User: A tyrosine sits on a strand of this target, with helices and a proline-bearing loop nearby. The protein is the crossover junction endodeoxyribonuclease RuvC from an unclassified Candidatus Omnitrophota, possibly just one domain, and the binder is a nanobody.

Target: MKILGVDPGTRKTGVGLIETQGSGYQLVYSGIIQNPANRPIAERLQTIYRALSDIIDQLKPDILALEDIFYGKDFRAMVRIGEARACAMLAASGKSVPVVEYAPAQVKQAVSGNGQASKLQVQQMIKTLLHLKTLPQSDSSDALAVAICHGHRSRFGRLQEAGIQTYGKKTIFSVKKNKKGWDLVSLSQRQAR

Starting nanobody: QVQLQESGGGLVQAGGSLRLTCALSERTDSNISLGWFRQPPGKEREFVASLHWALRTTHYTDSVKGRFTISRDNAENTLYLQMNSLKTEDTAVYYCAASNSVAYDYEDAAKYWGQGTQVTVSS

This is the structural model for those sequences.
Amino acid sequence: MKILGVDPGTRKTGVGLIETQGSGYQLVYSGIIQNPANRPIAERLQTIYRALSDIIDQLKPDILALEDIFYGKDFRAMVRIGEARACAMLAASGKSVPVVEYAPAQVKQAVSGNGQASKLQVQQMIKTLLHLKTLPQSDSSDALAVAICHGHRSRFGRLQEAGIQTYGKKTIFSVKKNKKGWDLVSLSQRQAR
Amino acid sequence: QVQLQESGGGLVQAGGSLRLTCALSERTDSNISLGWFRQPPGKEREFVASLHWALRTTHYTDSVKGRFTISRDNAENTLYLQMNSLKTEDTAVYYCAASNSVAYDYEDAAKYWGQGTQVTVSS
Repeated sequence: MKILGVDPGTRKTGVGLIETQGSGYQLVYSGIIQNPANRPIAERLQTIYRALSDIIDQLKPDILALEDIFYGKDFRAMVRIGEARACAMLAASGKSVPVVEYAPAQVKQAVSGNGQASKLQVQQMIKTLLHLKTLPQSDSSDALAVAICHGHRSRFGRLQEAGIQTYGKKTIFSVKKNKKGWDLVSLSQRQAR
Repeated sequence: QVQLQESGGGLVQAGGSLRLTCALSERTDSNISLGWFRQPPGKEREFVASLHWALRTTHYTDSVKGRFTISRDNAENTLYLQMNSLKTEDTAVYYCAASNSVAYDYEDAAKYWGQGTQVTVSS
């Protein structure tokens, strides 16, 4: 599964694409969409939208992950983040790529095990989880963090939703949702581990 | 550090063609954009064209659309600018530049610059 994380901003938008590989992840792409300070906002948004659309067309993510808006004191910054987020949502929706959102504390908890983790602690965990030789660039690290968050939570959500466990000689049945409704999943003949 | 070396500049008549080459000193990673800028006589340096190495997406300033083509050769680690239907207004020093931005169309995003190559278009 390819997960495109986006960290929106009208001056800088971070991009991080990871691919799930077994129980781990691999970095596929990371980058930044930059706009000059004096570019009118409408042109900045067009640039962000075009660049994200190009990334989606070339790299074919299965899902786009965003950090949810966190209430800050700087209202103007929040508006600009919202505008850049809309570009990401429109680019993904126009290409039939689903969008998921996570709270900032969820992202930090998923990546580092600590919802109050520092920026550096998150960067250090990204380096480890993606097998990087150096710390990720700070401008793209938040995008990678939200992608990893989705990777972790989709795996844990699948296990919890399926309710699959192996105990002794127990057989466990679970019910899974799919796009056509409910399926009964039988784990017949599973022995204890 | 990436080093950039331009070549292919020269004197050409209006309506003619030139191909500029930018050789990169190291293998380009997947998250870099390369671009061409030009400085006309007595004017500020301006954006011409850019290409994202991995995504192969391109952008052009309006005055060169349809006349100039930016491209790359991954095996030769080389960026090209094919300039057709040249006009006297295209006379400038042409620079190759590199940025870590996906969309690269302004000078201040550049991290590395070449030395420049002179293009002179005579009437």

How do they meet?

Reply: All structures and binding outcomes here are predictions, with no affinity measurements behind them. Numbering is sequential, not by an antibody scheme.

That tyrosine, the target's Y29, hydrogen-bonds to H52 in the nanobody's CDR2. In CDR3, V102 pairs backbones with the target's I32, S101 bonds to the backbone of the target's Q34, and D105 forms a salt bridge with the target's R39. Each step makes its substitutions in the best design so far.

User: What does S30→D/A109→L do to the nanobody?

Reply: The modelled interaction gets much stronger, and both substitutions are kept. In CDR3, A109 has no lasting contact, whereas leucine reaches the target's Q34 and P36. CDR1 position 30 goes from grazing the target's Y29 to no stable contact. The binder's N31 and Y106 gain hydrogen bonds to the target's Y29 and T47 respectively, while D105 loses its salt bridge. Covering the proline's nonpolar ring plausibly helps, though neither substitution is tested alone.

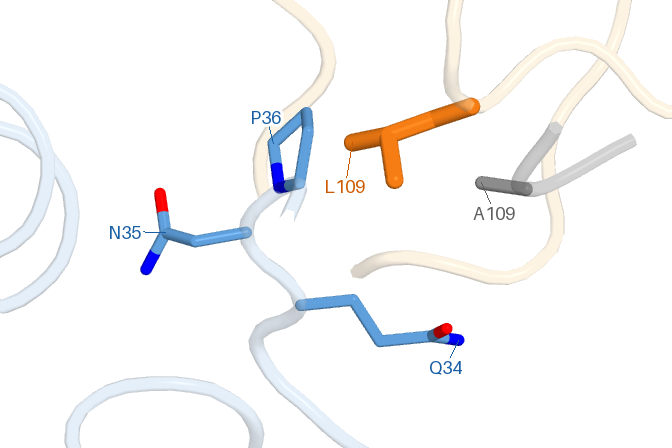
A109→L beside the target's Q34, N35 and P36, with the old side chain gray, the new one orange and target residues blue. Only one of the repeated predictions is pictured each time, with dashes for its possible hydrogen bonds; a bond that most other predictions lack is treated as absent in the text.

User: And V102→F/A103→H, in CDR3?

Reply: This is predicted to weaken binding greatly. Valine nestles among the target's Y29, G31, I32, I33 and I55. Phenylalanine keeps the backbone bond but lies against only the target's I33 and A51, and histidine loses alanine's light contacts. The binder's H52 and S101 also lose hydrogen bonds, although its Y104 gains one. The rings may fit this surface poorly.

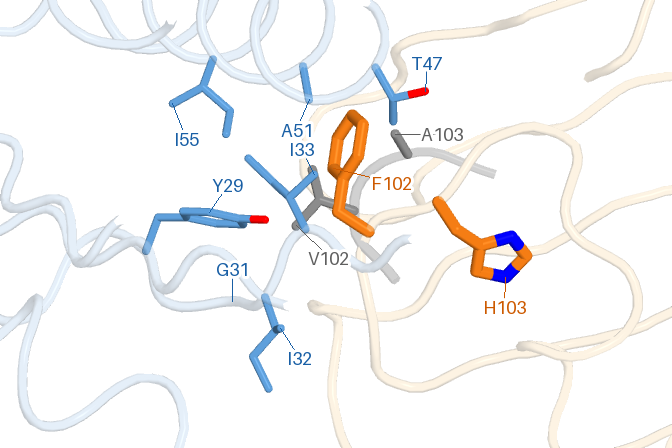
V102→F/A103→H near the target's Y29, I32, I33, A51 and I55.

User: What about Y106→F/L109→A?

Reply: The pair is predicted to be strongly deleterious, and no reliable complex emerges. Phenylalanine lacks the hydroxyl that bonds to the target's T47, and alanine gives up leucine's reach toward the target's Q34 and P36. Either loss could matter.

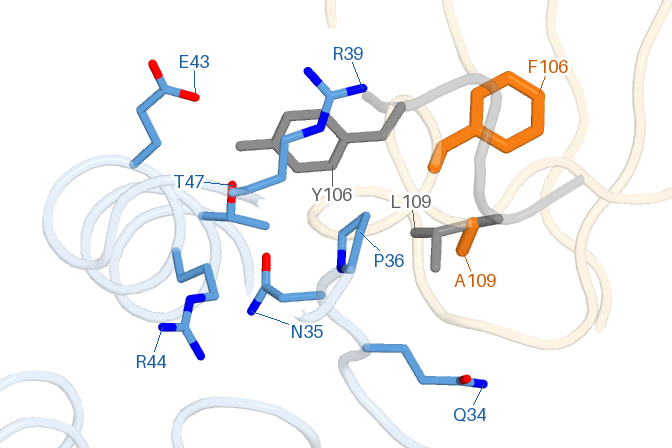
Y106→F/L109→A overlaid on the earlier pose, near the target's Q34, P36, R39 and T47.

User: How does L55→K/Y106→W fare?

Reply: Affinity is expected to drop sharply, with no dependable pose. In CDR2, L55 rests on the target's Y29 and L59, nonpolar company that may not suit a charged lysine. Tryptophan is bulkier than the tyrosine lying against the target's P36 and R39, and lacks its hydroxyl.

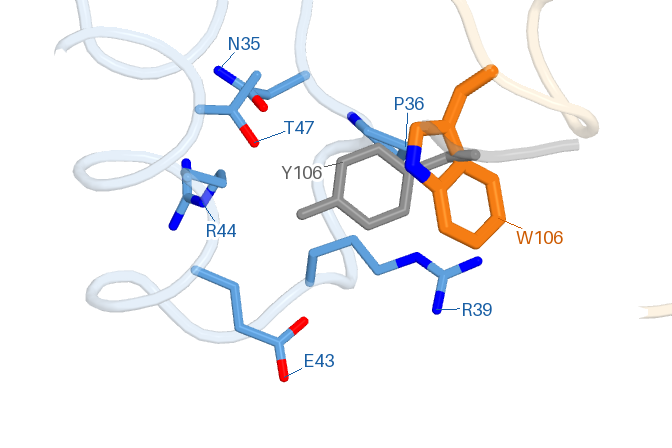
Y106→W overlaid on the earlier pose, near the target's P36, R39 and T47.

User: And L55→V/D108→Y?

Reply: The modelled interaction gets weaker, and the nanobody docks differently. Position 55 leaves the target's Y29 and L59 for its P36. In CDR3, D108 touches that proline and pairs with the target's R39, while uncharged tyrosine only skims the target's Q58. Both original anchors are gone.

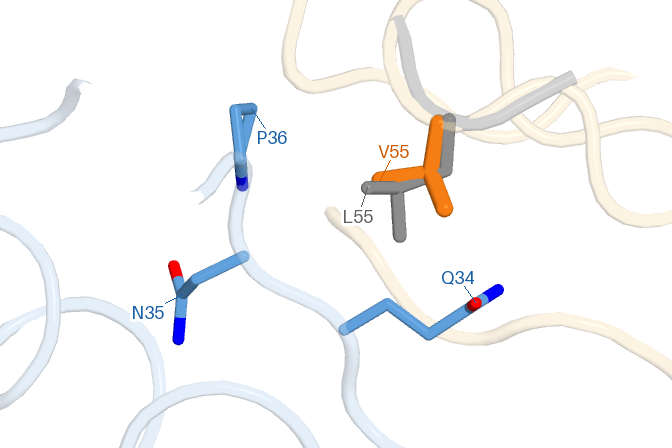
L55→V near the target's Q34, N35 and P36, with the old binder overlaid on the new pose.

User: What comes of N100→D/Y106→S, in CDR3?

Reply: It is predicted to strengthen binding, so both carry forward. Aspartate turns a glancing contact into a hydrogen bond with the target's Q34. Serine still touches the target's P36 but gives up its T47 and R39, and the binder's D105 regains the salt bridge to that arginine. A smaller residue may leave room for this pairing.

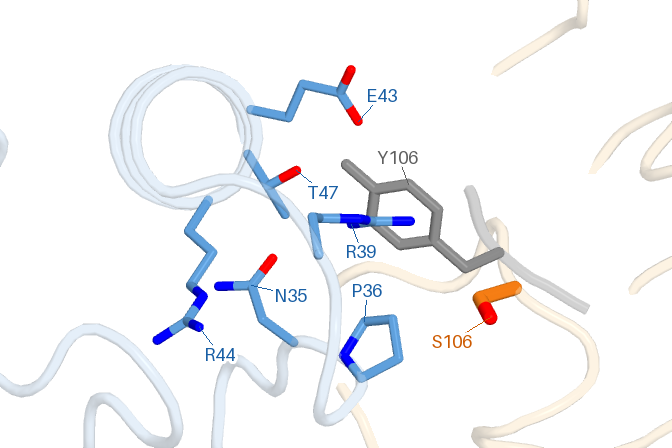
Y106→S near the target's P36, R39 and T47.

User: Then L55→Q/S106→A?

Reply: A large loss of affinity is predicted, and the model finds no convincing arrangement. Glutamine puts a polar amide where leucine meets the target's Y29 and L59, and alanine removes a hydroxyl beside the target's P36. Losing the nonpolar contact is a plausible cause, but it is not isolated.

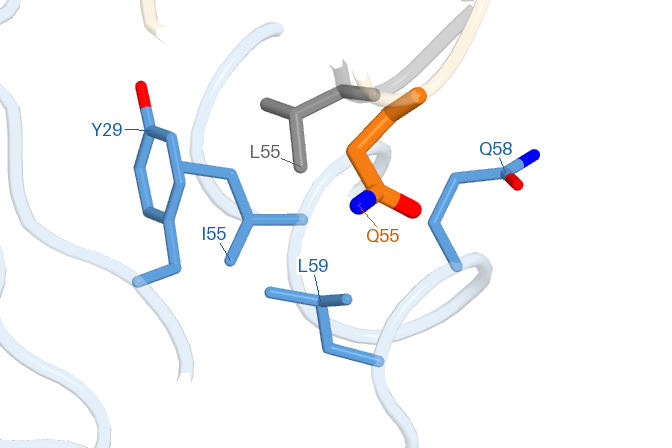
L55→Q overlaid on the earlier pose, near the target's Y29, I55, Q58 and L59.

User: What happens with N31→Q/S101→A?

Reply: This is expected to reduce affinity. In CDR1, N31 hydrogen-bonds to the target's Y29 and S30 backbone, but the longer glutamine merely brushes them. Alanine stays against the target's Q34 without serine's bond to its backbone. The binder's V102 also slips off the target's Y29 and I55. These polar contacts seem to need precise geometry.

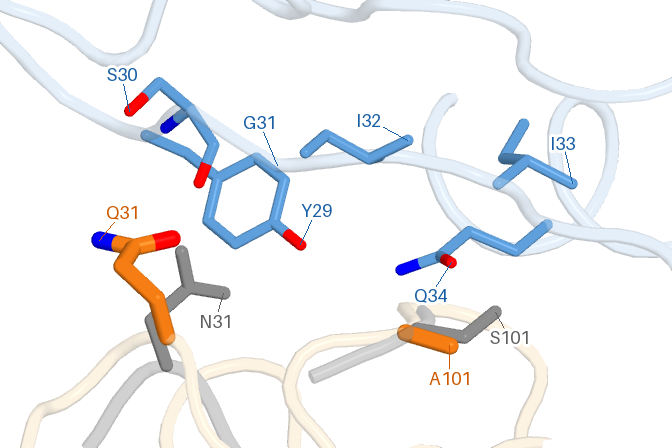
N31→Q/S101→A along the target's Y29 to Q34.

User: And H52→F/S101→G?

Reply: Binding is predicted to weaken severely, with no trustworthy pose. Phenylalanine cannot reproduce histidine's hydrogen bond to the target's Y29. Glycine has no side chain to offer the target's Q34 and may loosen CDR3.

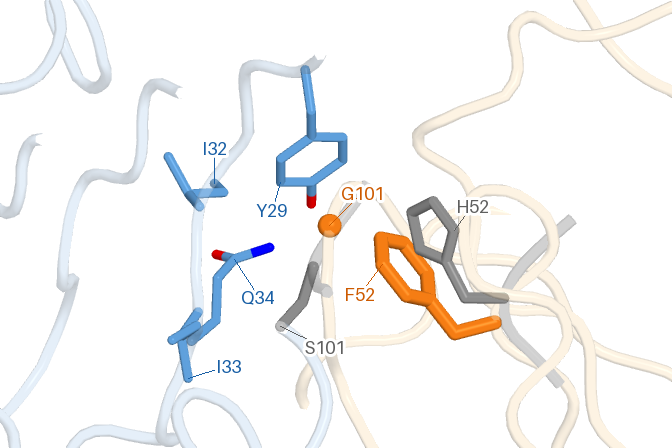
H52→F/S101→G near the target's Y29, I32, I33 and Q34.

User: How about L55→Y/S101→M?

Reply: The pair is predicted to be neutral, so the best design so far stands. The pose changes, however. Position 55 moves from the target's Y29 and L59 to its T47, R50 and A51, with hydrogen bonds to its D54 and R39. Position 101 trades the target's Q34 for its Y29, Q58 and L59. This says little about what the original pose tolerates.

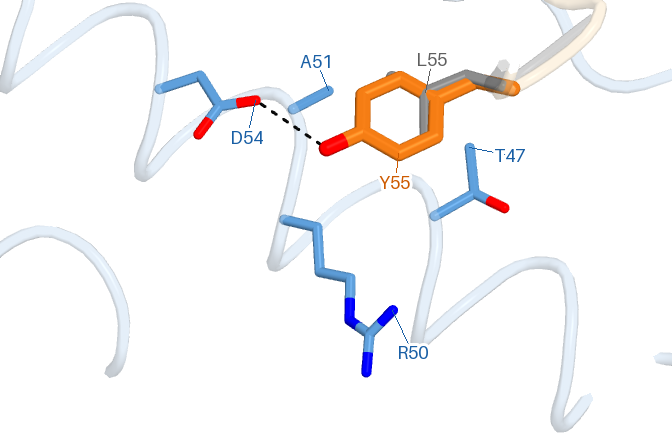
L55→Y near the target's T47, R50, A51 and D54, with the old binder overlaid on the new pose.

User: What does A103→V/D105→M do?

Reply: The modelled interaction gets much weaker. The pose shifts, and position 103 goes from light contacts to pairing backbones with the target's I32 and touching its I33. Methionine cannot replace aspartate's salt bridge to the target's R39 and finds no lasting partner. Despite new contacts from the binder's S101 and Y104, its N31 and H52 both lose their bonds to the target's Y29.

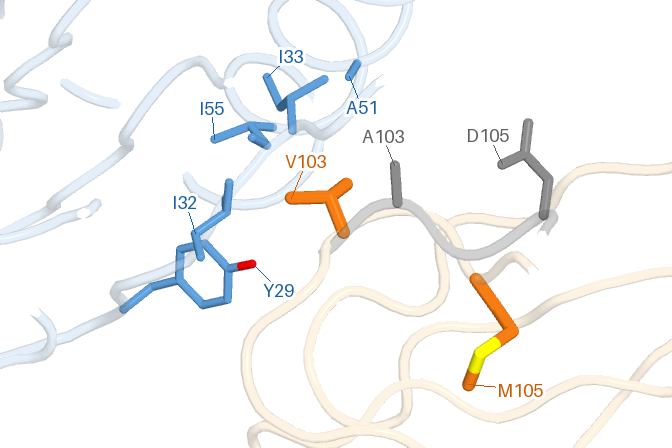
A103→V/D105→M near the target's Y29, I32 and I33, with the old binder overlaid on the new pose.

User: And S101→D/S106→Y?

Reply: This is expected to reduce affinity substantially, which the contacts do not explain. Aspartate keeps the bond to the target's Q34 backbone and adds its I33, while tyrosine adds the target's R39 to the P36 contact. Placing a charge against isoleucine, beside the binder's acidic D100, might be costly.

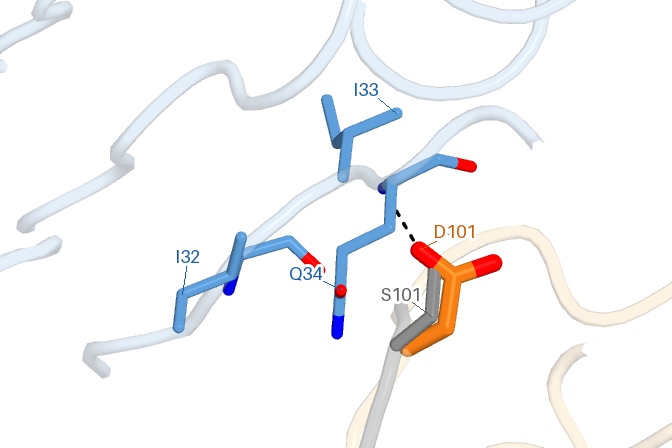
S101→D beside the target's I32, I33 and Q34.

User: What about V102→W/D105→N?

Reply: The prediction is strongly deleterious, with no well-defined complex. Tryptophan may be too large for valine's niche around the target's I32 and I33, as phenylalanine may have been. Asparagine also removes the charge that pairs with the target's R39.

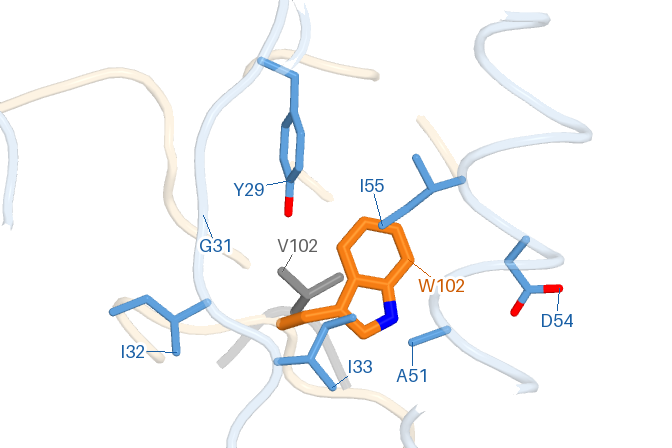
V102→W among the target's Y29, G31, I32, I33 and I55.

User: How does S101→G/L109→F turn out?

Reply: Predicted binding weakens greatly, and the placement is uncertain. Glycine again removes the serine that grips the target's Q34, while a rigid ring replaces leucine against the target's Q34 and P36. Because the glycine also appears in an earlier poor pair, phenylalanine need not be responsible.

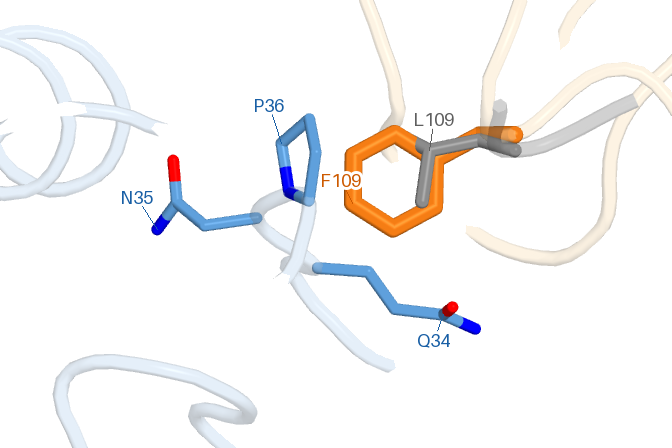
L109→F beside the target's Q34, N35 and P36.

User: And H52→N/R56→G, in CDR2?

Reply: These are expected to enhance affinity, and both are kept. Asparagine preserves the hydrogen bond to the target's Y29, while the binder's A54 now settles against that ring. Position 56 has no persistent contact before or after. The binder's N31 loses its bond to the tyrosine, and its V102 leaves the target's I55, so the contacts only partly explain the gain. Glycine may let the loop sit more comfortably.

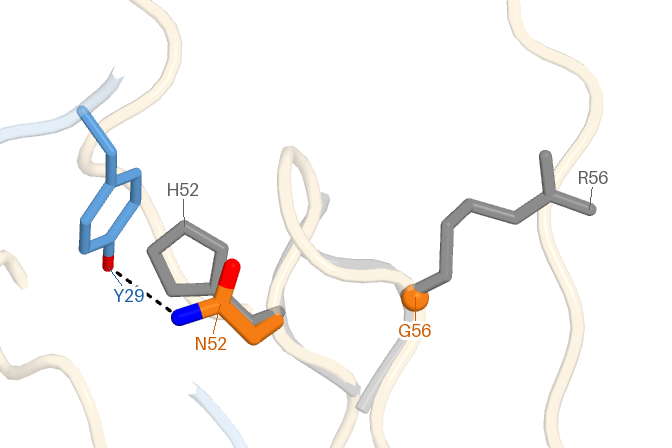
H52→N/R56→G with the target's Y29.

User: What follows from S106→D/D108→Y?

Reply: The modelled interaction stays about the same, and neither is adopted. Aspartate at 106 keeps the target's P36 and adds a salt bridge to its R39. Tyrosine at 108 loses faint contacts with the target's P36 and N38. The effects may cancel, or a second acid may add little where the binder's D105 already pairs with that arginine.

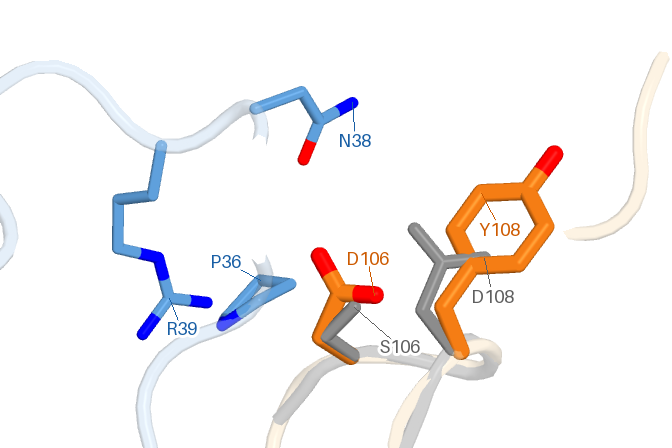
S106→D/D108→Y near the target's P36, N38 and R39.

User: And H59→N/S101→H?

Reply: Much weaker binding is predicted, without a credible pose. In CDR2, H59 lies against the target's R50, which the smaller asparagine may cover less well. Histidine at 101 puts a ring where serine fits closely against the target's Q34.

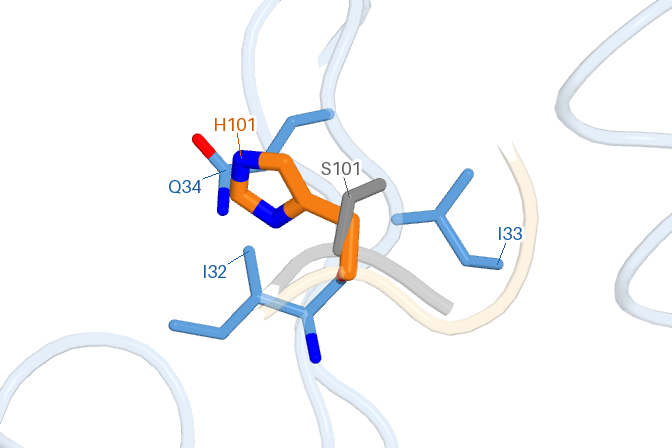
S101→H overlaid on the earlier pose, near the target's I32, I33 and Q34.

User: What about A103→I/Y104→F?

Reply: The pair is predicted to be beneficial and is kept. Alanine only grazes the target, whereas isoleucine lies against its helical T47, R50 and A51. Position 104 has no stable contact either way, and the binder's V102 loses touch with the target's Y29. Nonpolar coverage of the helix is the likeliest explanation. Added bulk is no guarantee, since histidine and valine at 103 miss this patch in their own pairs.

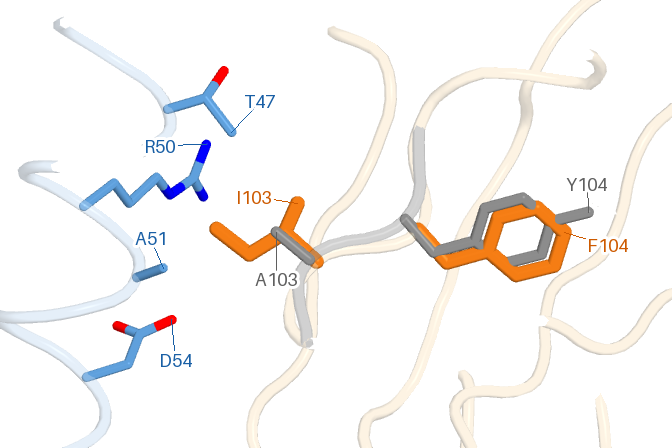
A103→I/Y104→F beside the target's T47, R50, A51 and D54.

User: Which design is best overall, and what does this target want?

Reply: The best combines S30→D/H52→N/R56→G/N100→D/A103→I/Y104→F/S106→S's small side chain from Y106→S/A109→L. It is predicted to bind far more strongly than the start, with a confidently modelled interface.

Final nanobody: QVQLQESGGGLVQAGGSLRLTCALSERTDDNISLGWFRQPPGKEREFVASLNWALGTTHYTDSVKGRFTISRDNAENTLYLQMNSLKTEDTAVYYCAASDSVIFDSEDLAKYWGQGTQVTVSS

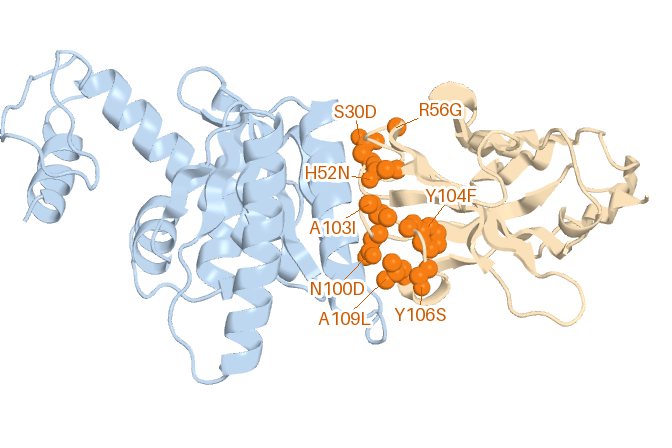
The whole final complex, with the target pale blue, the binder pale orange and side chains that differ from the start as orange spheres.

The predictions favor a CDR3 that follows the target's strand, with compact V102 pairing backbones with the target's I32, and D100 and S101 hydrogen-bonding to the target's Q34. Aliphatic side chains flank this stretch: the binder's I103 on the target's helix, and its L109 on the target's Q34 and P36. An acid at binder position 105 suits the target's R39, with small S106 beside it.

Around the target's Y29, they favor a hydrogen-bonding residue at binder position 52 and nonpolar A54 and L55. The binder's N31 bonds to the target's S30, and its T57 and H59 meet the helix around the target's R50, D54 and Q58.

They disfavor aromatic rings at binder position 102, polar replacements for L55, and removing the charge at 105. No replacement of S101 improves the prediction. Since every step changes two residues, these preferences remain inferences from pairs.